Interviewer: Which surface of the target does this nanobody cover?

Designer: It lies across a helix and the neighbouring strands of a WGR domain-containing protein from Aliarcobacter lanthieri. Nothing here has been made or tested; all structures and outcomes are computed.

Interviewer: The target sequence is: MTVVLKKSVNKNERYYNISILANLFGDYIVERIFGNTRYSSPTGHLKSIFTNKKEAYSYLEKILSSKIKKGYKIFSSSIDTNYEHKRNI

The starting nanobody is: QVKLEESGGGLVQAGGSLRLSCAASGRTSSIFLLGWFRQTPGKERELVAAILTKDGYTHYADSVKGRFTISRDNAKSTVYLQMNSLKPEDTAVYYCAALFSEDMQFYWGPGTQVTVSS

Numbering runs sequentially along each chain, with no antibody scheme. In round one, does asparagine in place of the binder's Tyr57 improve binding, or is it a liability?

Designer: It's predicted to be a serious liability. This CDR2 tyrosine rests against target Lys69, and with asparagine the nanobody cannot be placed reliably. A short amide probably cannot cover the lysine's hydrocarbon stem as a ring does.

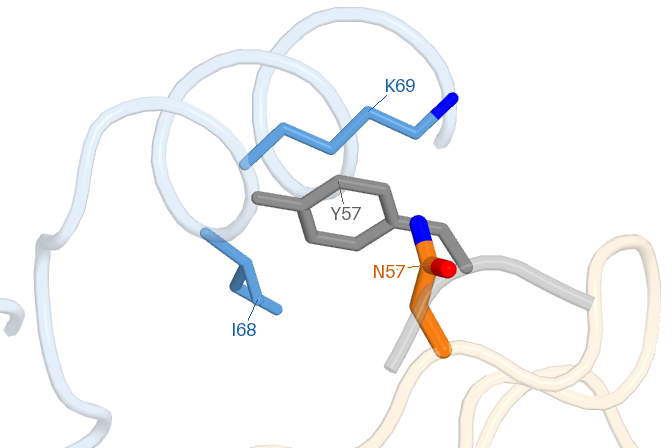
Asparagine (orange) in place of binder Tyr57 (gray), with target Ile68 and Lys69 (blue). Each close-up shows one of several predicted models, with close polar atoms joined by dashes; the discussion ignores those that don't recur across predictions.

Interviewer: What happens to binding with phenylalanine in place of binder Tyr57, glutamate in place of Met104 and leucine in place of Phe106?

Designer: It's expected to fall sharply, and no dependable complex emerges. Besides altering the ring on target Lys69, this changes CDR3, where Phe106 meets target Ile74 and Met104 nestles among target Met1, Tyr57, Leu60, Glu61 and Leu64. Glutamate seems ill suited to that mostly greasy patch, but three edits together leave the blame unassigned.

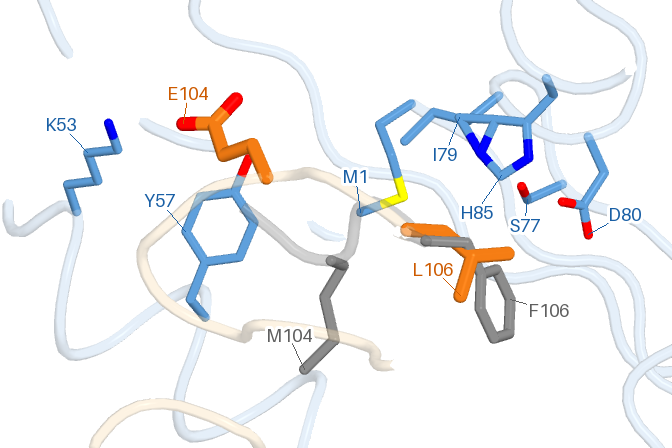
Glutamate in place of Met104 and leucine in place of Phe106, laid onto the earlier pose, with target residues including Met1, Tyr57 and Ser77.

Interviewer: True or false: with aspartate in place of Leu52, the nanobody binds about as well as the starting design?

Designer: False; predicted binding is far worse. Leu52 in CDR2 lies against target Ser65, while the aspartate variant has no clear placement. Burying a charge against the helix is probably costly.

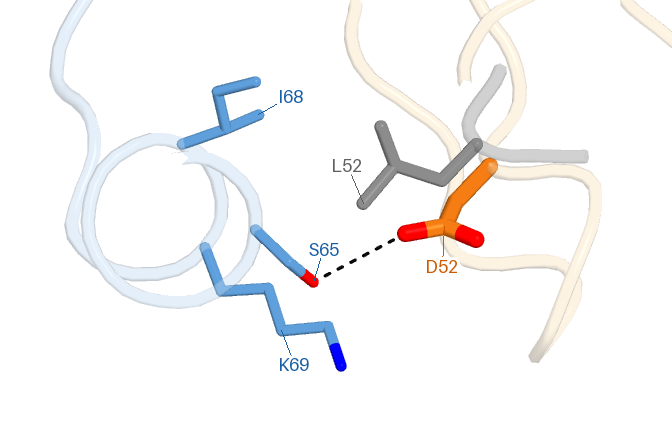
Aspartate in place of Leu52, with target Ser65, Ile68 and Lys69.

Interviewer: Is arginine in place of binder Phe32 an upgrade?

Designer: No, a steep predicted downgrade. This CDR1 ring covers target Glu61, Leu64 and Ser65. Arginine could in principle pair with the glutamate, but the complex becomes uncertain, suggesting that hydrophobic cover matters more here.

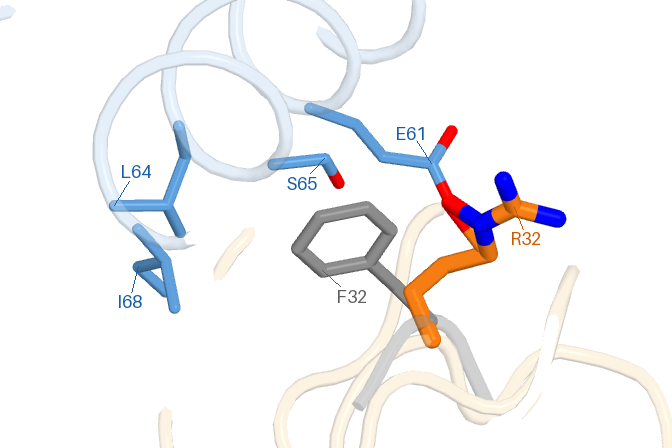
Arginine in place of Phe32, with target Glu61, Leu64, Ser65 and Ile68.

Interviewer: Does arginine in place of Ser101, in CDR3, help or hurt?

Designer: It helps predicted binding, and this variant becomes the current lead. Serine only grazes target Tyr57 and Glu61, whereas the longer, positively charged arginine lies along Glu61 and forms a salt bridge with it. That plausibly explains the gain, though the nanobody also shifts position.

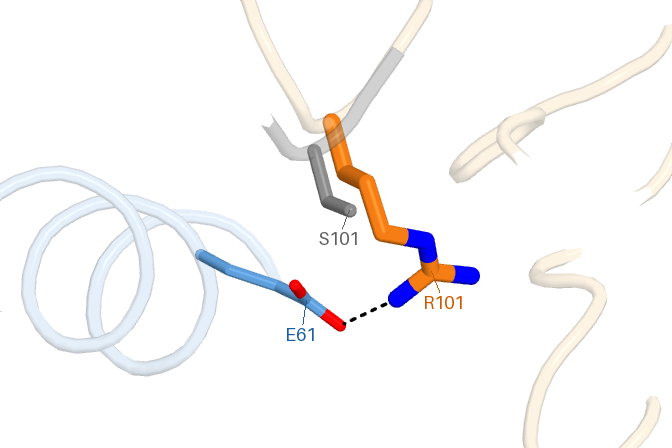
Arginine in place of Ser101, with target Glu61.

Interviewer: What happens with histidine in place of binder Tyr107?

Designer: Computed binding goes up, so His107 joins Arg101 in the current lead. The contacts don't explain why. The CDR3 tyrosine just brushes target Asn88, histidine makes no lasting contact, and binder His59 loses its hydrogen bond to the backbone of target Tyr72.

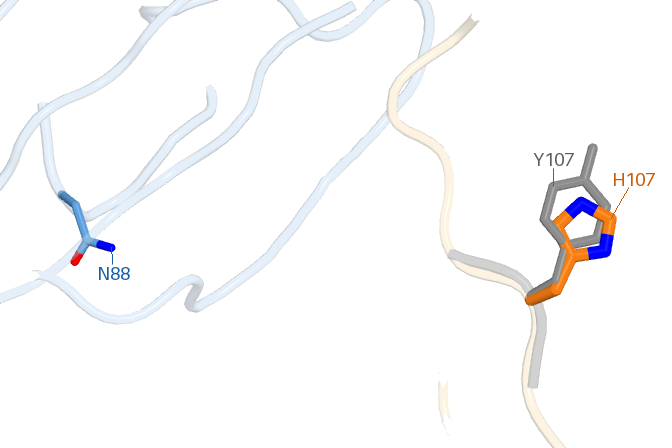
Histidine in place of Tyr107, with target Asn88.

Interviewer: Take phenylalanine in place of Asp103, leucine in place of Met104 and glutamine in place of Phe106, all in CDR3. This variant matches the current lead: true or false?

Designer: False; it's modelled to bind far worse, with no trustworthy arrangement. In the lead, Asp103 is peripheral, Met104 fills the greasy patch and hydrogen-bonds through its backbone to target Ser77, and Phe106 covers target Ile74 and Ser77. Disturbing that packing may be the cost, but no edit is isolated.

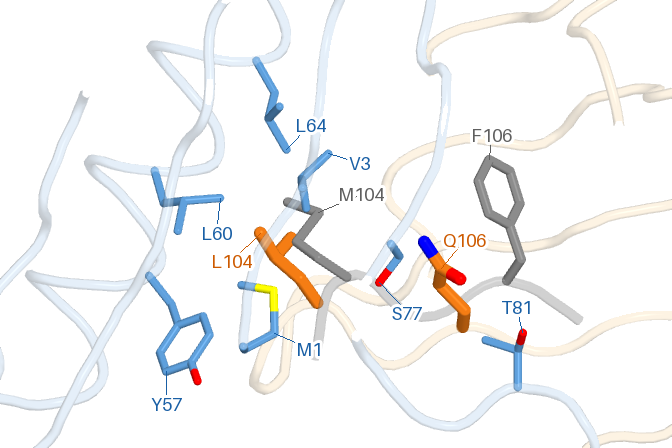
Leucine in place of Met104 and glutamine in place of Phe106, with target residues including Leu60, Leu64 and Ser77.

Interviewer: Is methionine in place of binder Leu99 an upgrade?

Designer: More of a sidegrade, by prediction, so it isn't kept this round. Leucine in this CDR3 position skims target Ile74 and Ser77. Methionine settles against Ile74, and binder Gln105 gains a hydrogen bond to the backbone of target Ser78, yet the extra contacts bring no clear benefit.

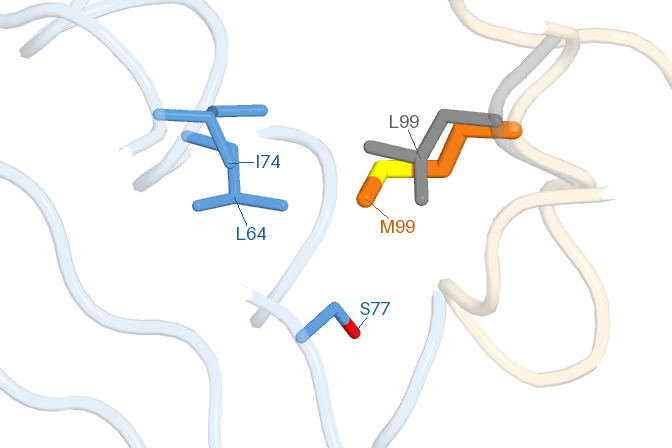
Methionine in place of Leu99, with target Leu64, Ile74 and Ser77.

Interviewer: Do isoleucine in place of Leu52, methionine in place of Leu99 and leucine in place of Gln105 improve the binder, or are they a liability?

Designer: They improve predicted binding, and all three enter the current lead. Ile52 keeps leucine's contacts with target Ser65 and Ile68, Met99 reaches target Ile74, and Leu105 touches target Ser78 as well as Ile79, which glutamine already meets. Binder Phe32 lets go of target Ser65. Broader nonpolar packing may help, but no single edit earns the credit, and Met99 alone is neutral.

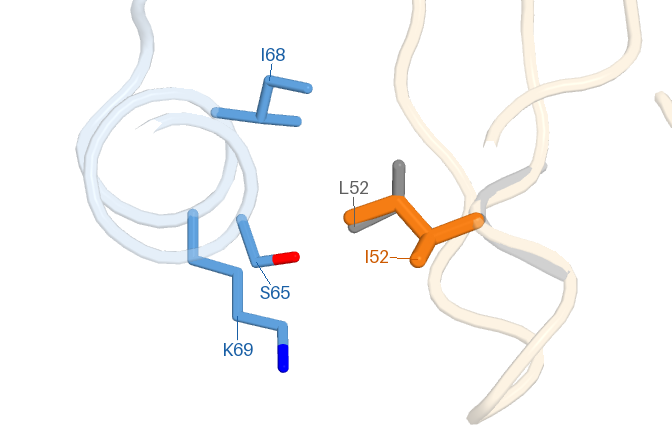
Isoleucine in place of Leu52, with target Ser65, Ile68 and Lys69.

Interviewer: What happens to binding with tyrosine in place of Asp55, in CDR2?

Designer: It's predicted to drop a long way. Aspartate's salt bridge with target Lys69 disappears, and tyrosine leans on target Ser65 instead. Binder Glu44, Ile52 and Tyr57 also lose contact with target Phe75, Ser65 and Ile68, respectively. The charge pair apparently helps seat the loop.

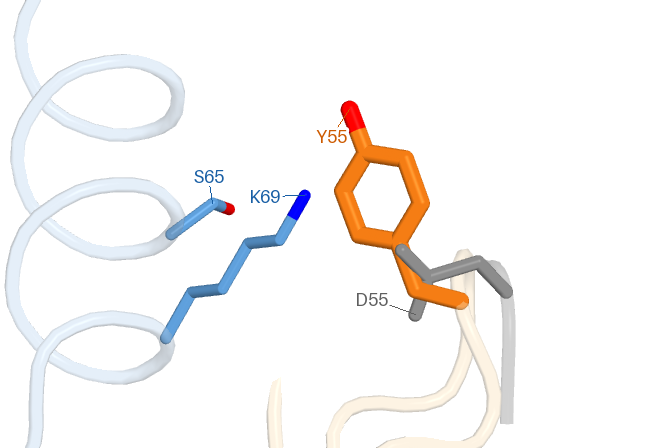
Tyrosine in place of Asp55, with target Ser65 and Lys69.

Interviewer: Claim: phenylalanine in place of binder Met104 leaves binding about equal. True or false?

Designer: True, as modelled, and methionine stays. The ring keeps the contacts with target Tyr57, Leu60, Glu61 and Leu64 and adds Met1, while the backbone bond to target Ser77 persists. The patch seems to accept either large hydrophobic side chain.

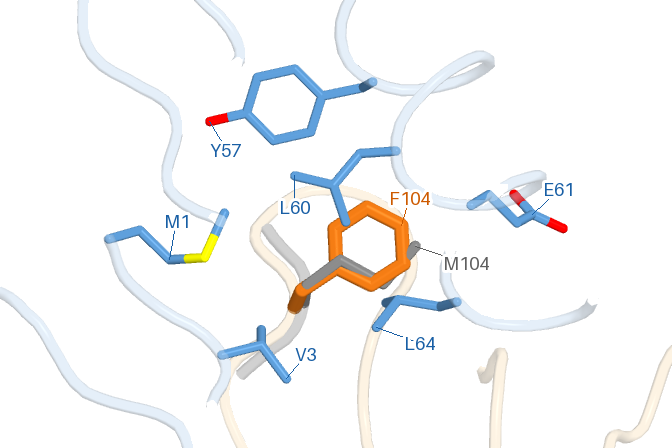
Phenylalanine in place of Met104, with target Met1, Val3, Tyr57, Leu60, Glu61 and Leu64.

Interviewer: Is it an upgrade to give the binder valine in place of Tyr57, glycine in place of Arg101 and serine in place of Asp103?

Designer: No, a large computed downgrade. Valine holds target Lys69 but loses Ile68, and glycine gives up the salt bridge with target Glu61. Serine, like aspartate, hardly reaches target Met1 and Tyr57. The first two edits look likelier causes, though this round cannot separate them.

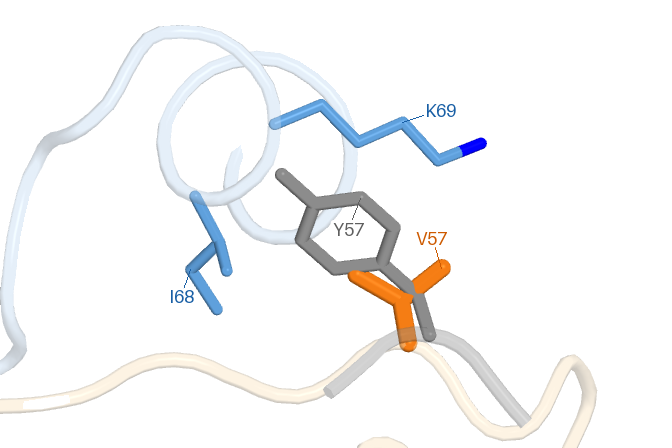
Valine in place of binder Tyr57, with target Ile68 and Lys69.

Interviewer: Do tryptophan in place of Tyr57, leucine in place of Glu102 and glutamate in place of Phe106 help the binder or hinder it?

Designer: They're predicted to hinder it badly. Tryptophan still covers target Ile68 and Lys69, and binder position 102 stays marginal, but glutamate largely loses phenylalanine's hold on target Ile74 and Ser77. Other contacts come and go. A charge beside that isoleucine is a plausible culprit, though unproven.

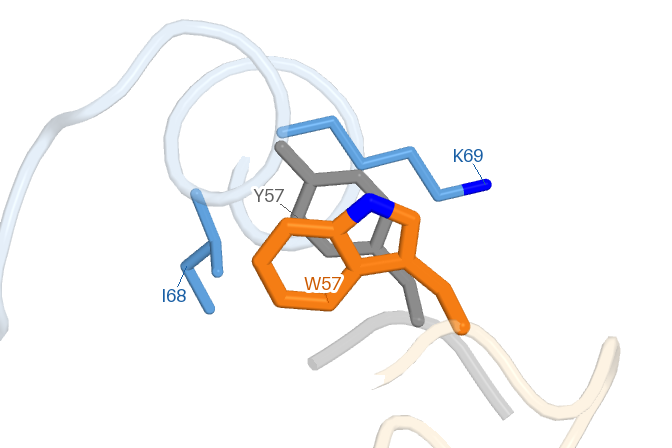
Tryptophan in place of binder Tyr57, with target Ile68 and Lys69.

Interviewer: What happens with phenylalanine in place of binder Tyr57, leucine in place of Met99 and asparagine in place of Asp103?

Designer: Binding is expected to stay put, and the current lead stands. Phenylalanine preserves the contacts with target Ile68 and Lys69, leucine draws back from target Ile74, and asparagine remains at the fringe. Binder Phe32 regains target Ser65.

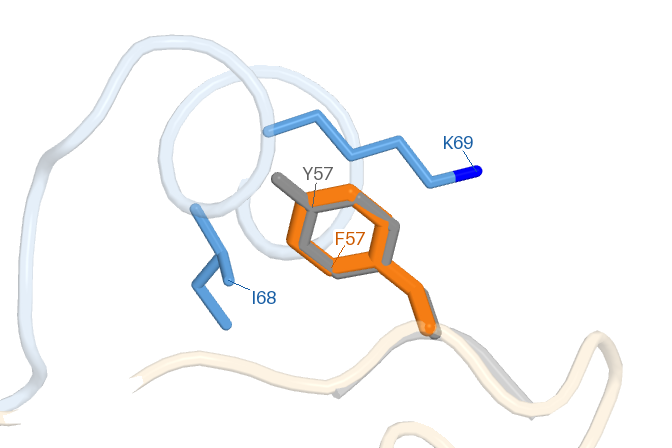
Phenylalanine in place of binder Tyr57, with target Ile68 and Lys69.

Interviewer: True or false: phenylalanine in place of binder Tyr57, on its own, ties with the current lead?

Designer: True, predicted binding is about equal, so tyrosine remains. Both rings lie over target Ile68 and Lys69, suggesting that the hydroxyl is dispensable. That also points to the CDR3 edits for round two's loss, although the surrounding design differs.

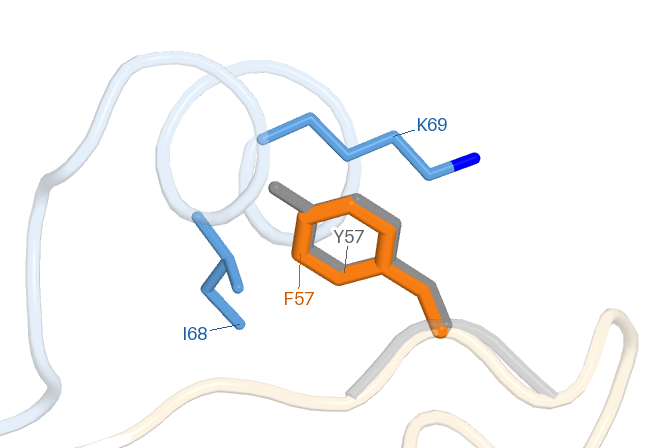
Phenylalanine in place of binder Tyr57, beside target Ile68 and Lys69.

Interviewer: Is asparagine in place of binder Asp103, alone, an upgrade?

Designer: No, a predicted sidegrade, and it isn't adopted. Either residue makes only glancing contact with target Met1 and Tyr57, so the charge probably matters little.

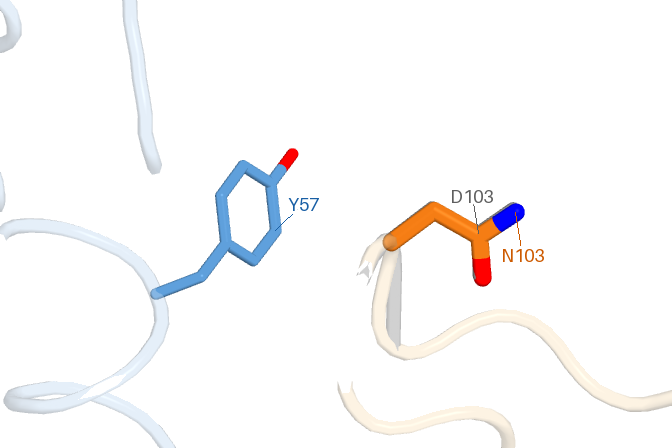
Asparagine in place of Asp103, with target Tyr57.

Interviewer: Does proline in place of binder Ile52 improve binding, or is it a liability?

Designer: A major liability in the predictions. Proline keeps target Ile68 but loses Ser65. Binder Glu44 parts from target Phe75, while new contacts form with target Lys69 and Lys73. Proline's rigid ring and missing backbone amide hydrogen may distort CDR2.

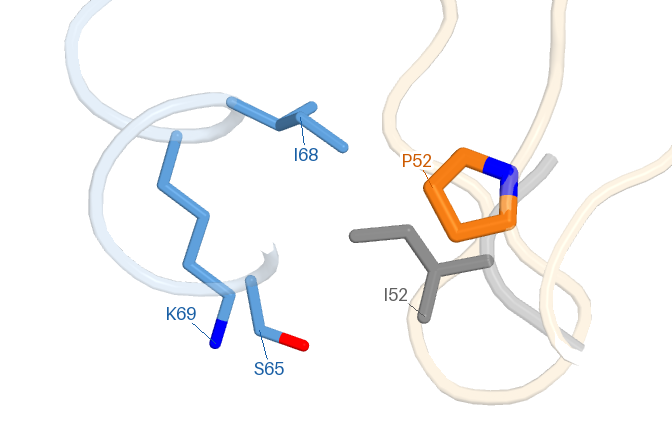
Proline in place of Ile52, with target Ser65, Ile68 and Lys69.

Interviewer: What happens with arginine in place of binder Met99?

Designer: Predicted binding falls steeply. Methionine sits against target Ile74, whereas arginine leaves no convincing complex. This nonpolar spot takes leucine or methionine but probably cannot accommodate a long, charged side chain.

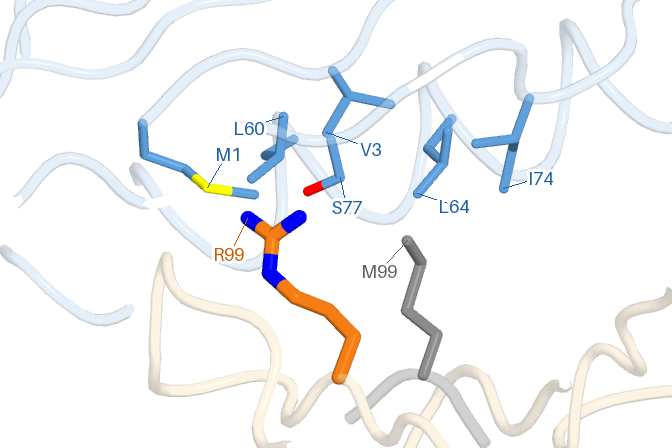
Arginine in place of Met99, with target residues including Leu64, Ile74 and Ser77.

Interviewer: Which design comes out best overall?

Designer: The lead from round nine, carrying Ile52, Met99, Arg101, Leu105 and His107. It's predicted to bind far better than the start, with a confidently modelled interface. Its sequence is: QVKLEESGGGLVQAGGSLRLSCAASGRTSSIFLLGWFRQTPGKERELVAAIITKDGYTHYADSVKGRFTISRDNAKSTVYLQMNSLKPEDTAVYYCAAMFREDMLFHWGPGTQVTVSS

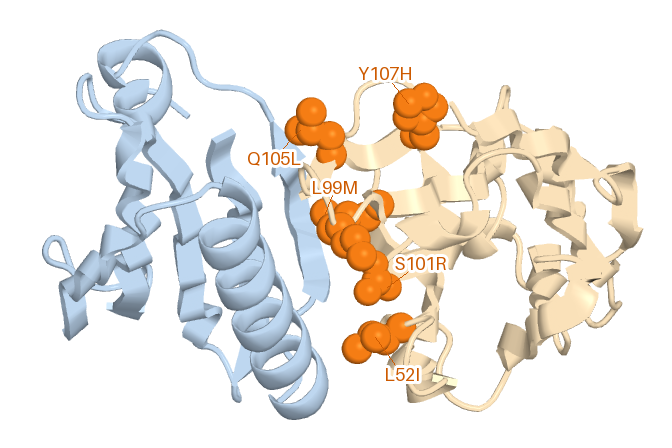
The final complex, with the target pale blue, the binder pale orange and side chains that differ from the start as orange spheres.

Interviewer: So what does this target want from a binder?

Designer: The predictions favor hydrophobic cover along the helix, flanked by two salt bridges: binder Arg101 with target Glu61, and binder Asp55 with target Lys69. The binder supplies that cover with phenylalanine at 32, leucine or isoleucine at 52, tyrosine or phenylalanine at 57, and methionine or phenylalanine at 104.

Along the target's stretch from Lys73 to Ile79, they favor methionine or leucine at binder position 99, with Leu105 and Phe106, though the evidence for those two comes only from combined edits. Framework Glu44 and Leu47 add contacts there. Binder His107 is favored for unclear reasons, and position 103 takes aspartate or asparagine.

They argue against charges at binder positions 32, 52 and 99, and less certainly at 104 and 106. They also disfavor proline at 52, a small side chain at 57, and giving up either salt bridge.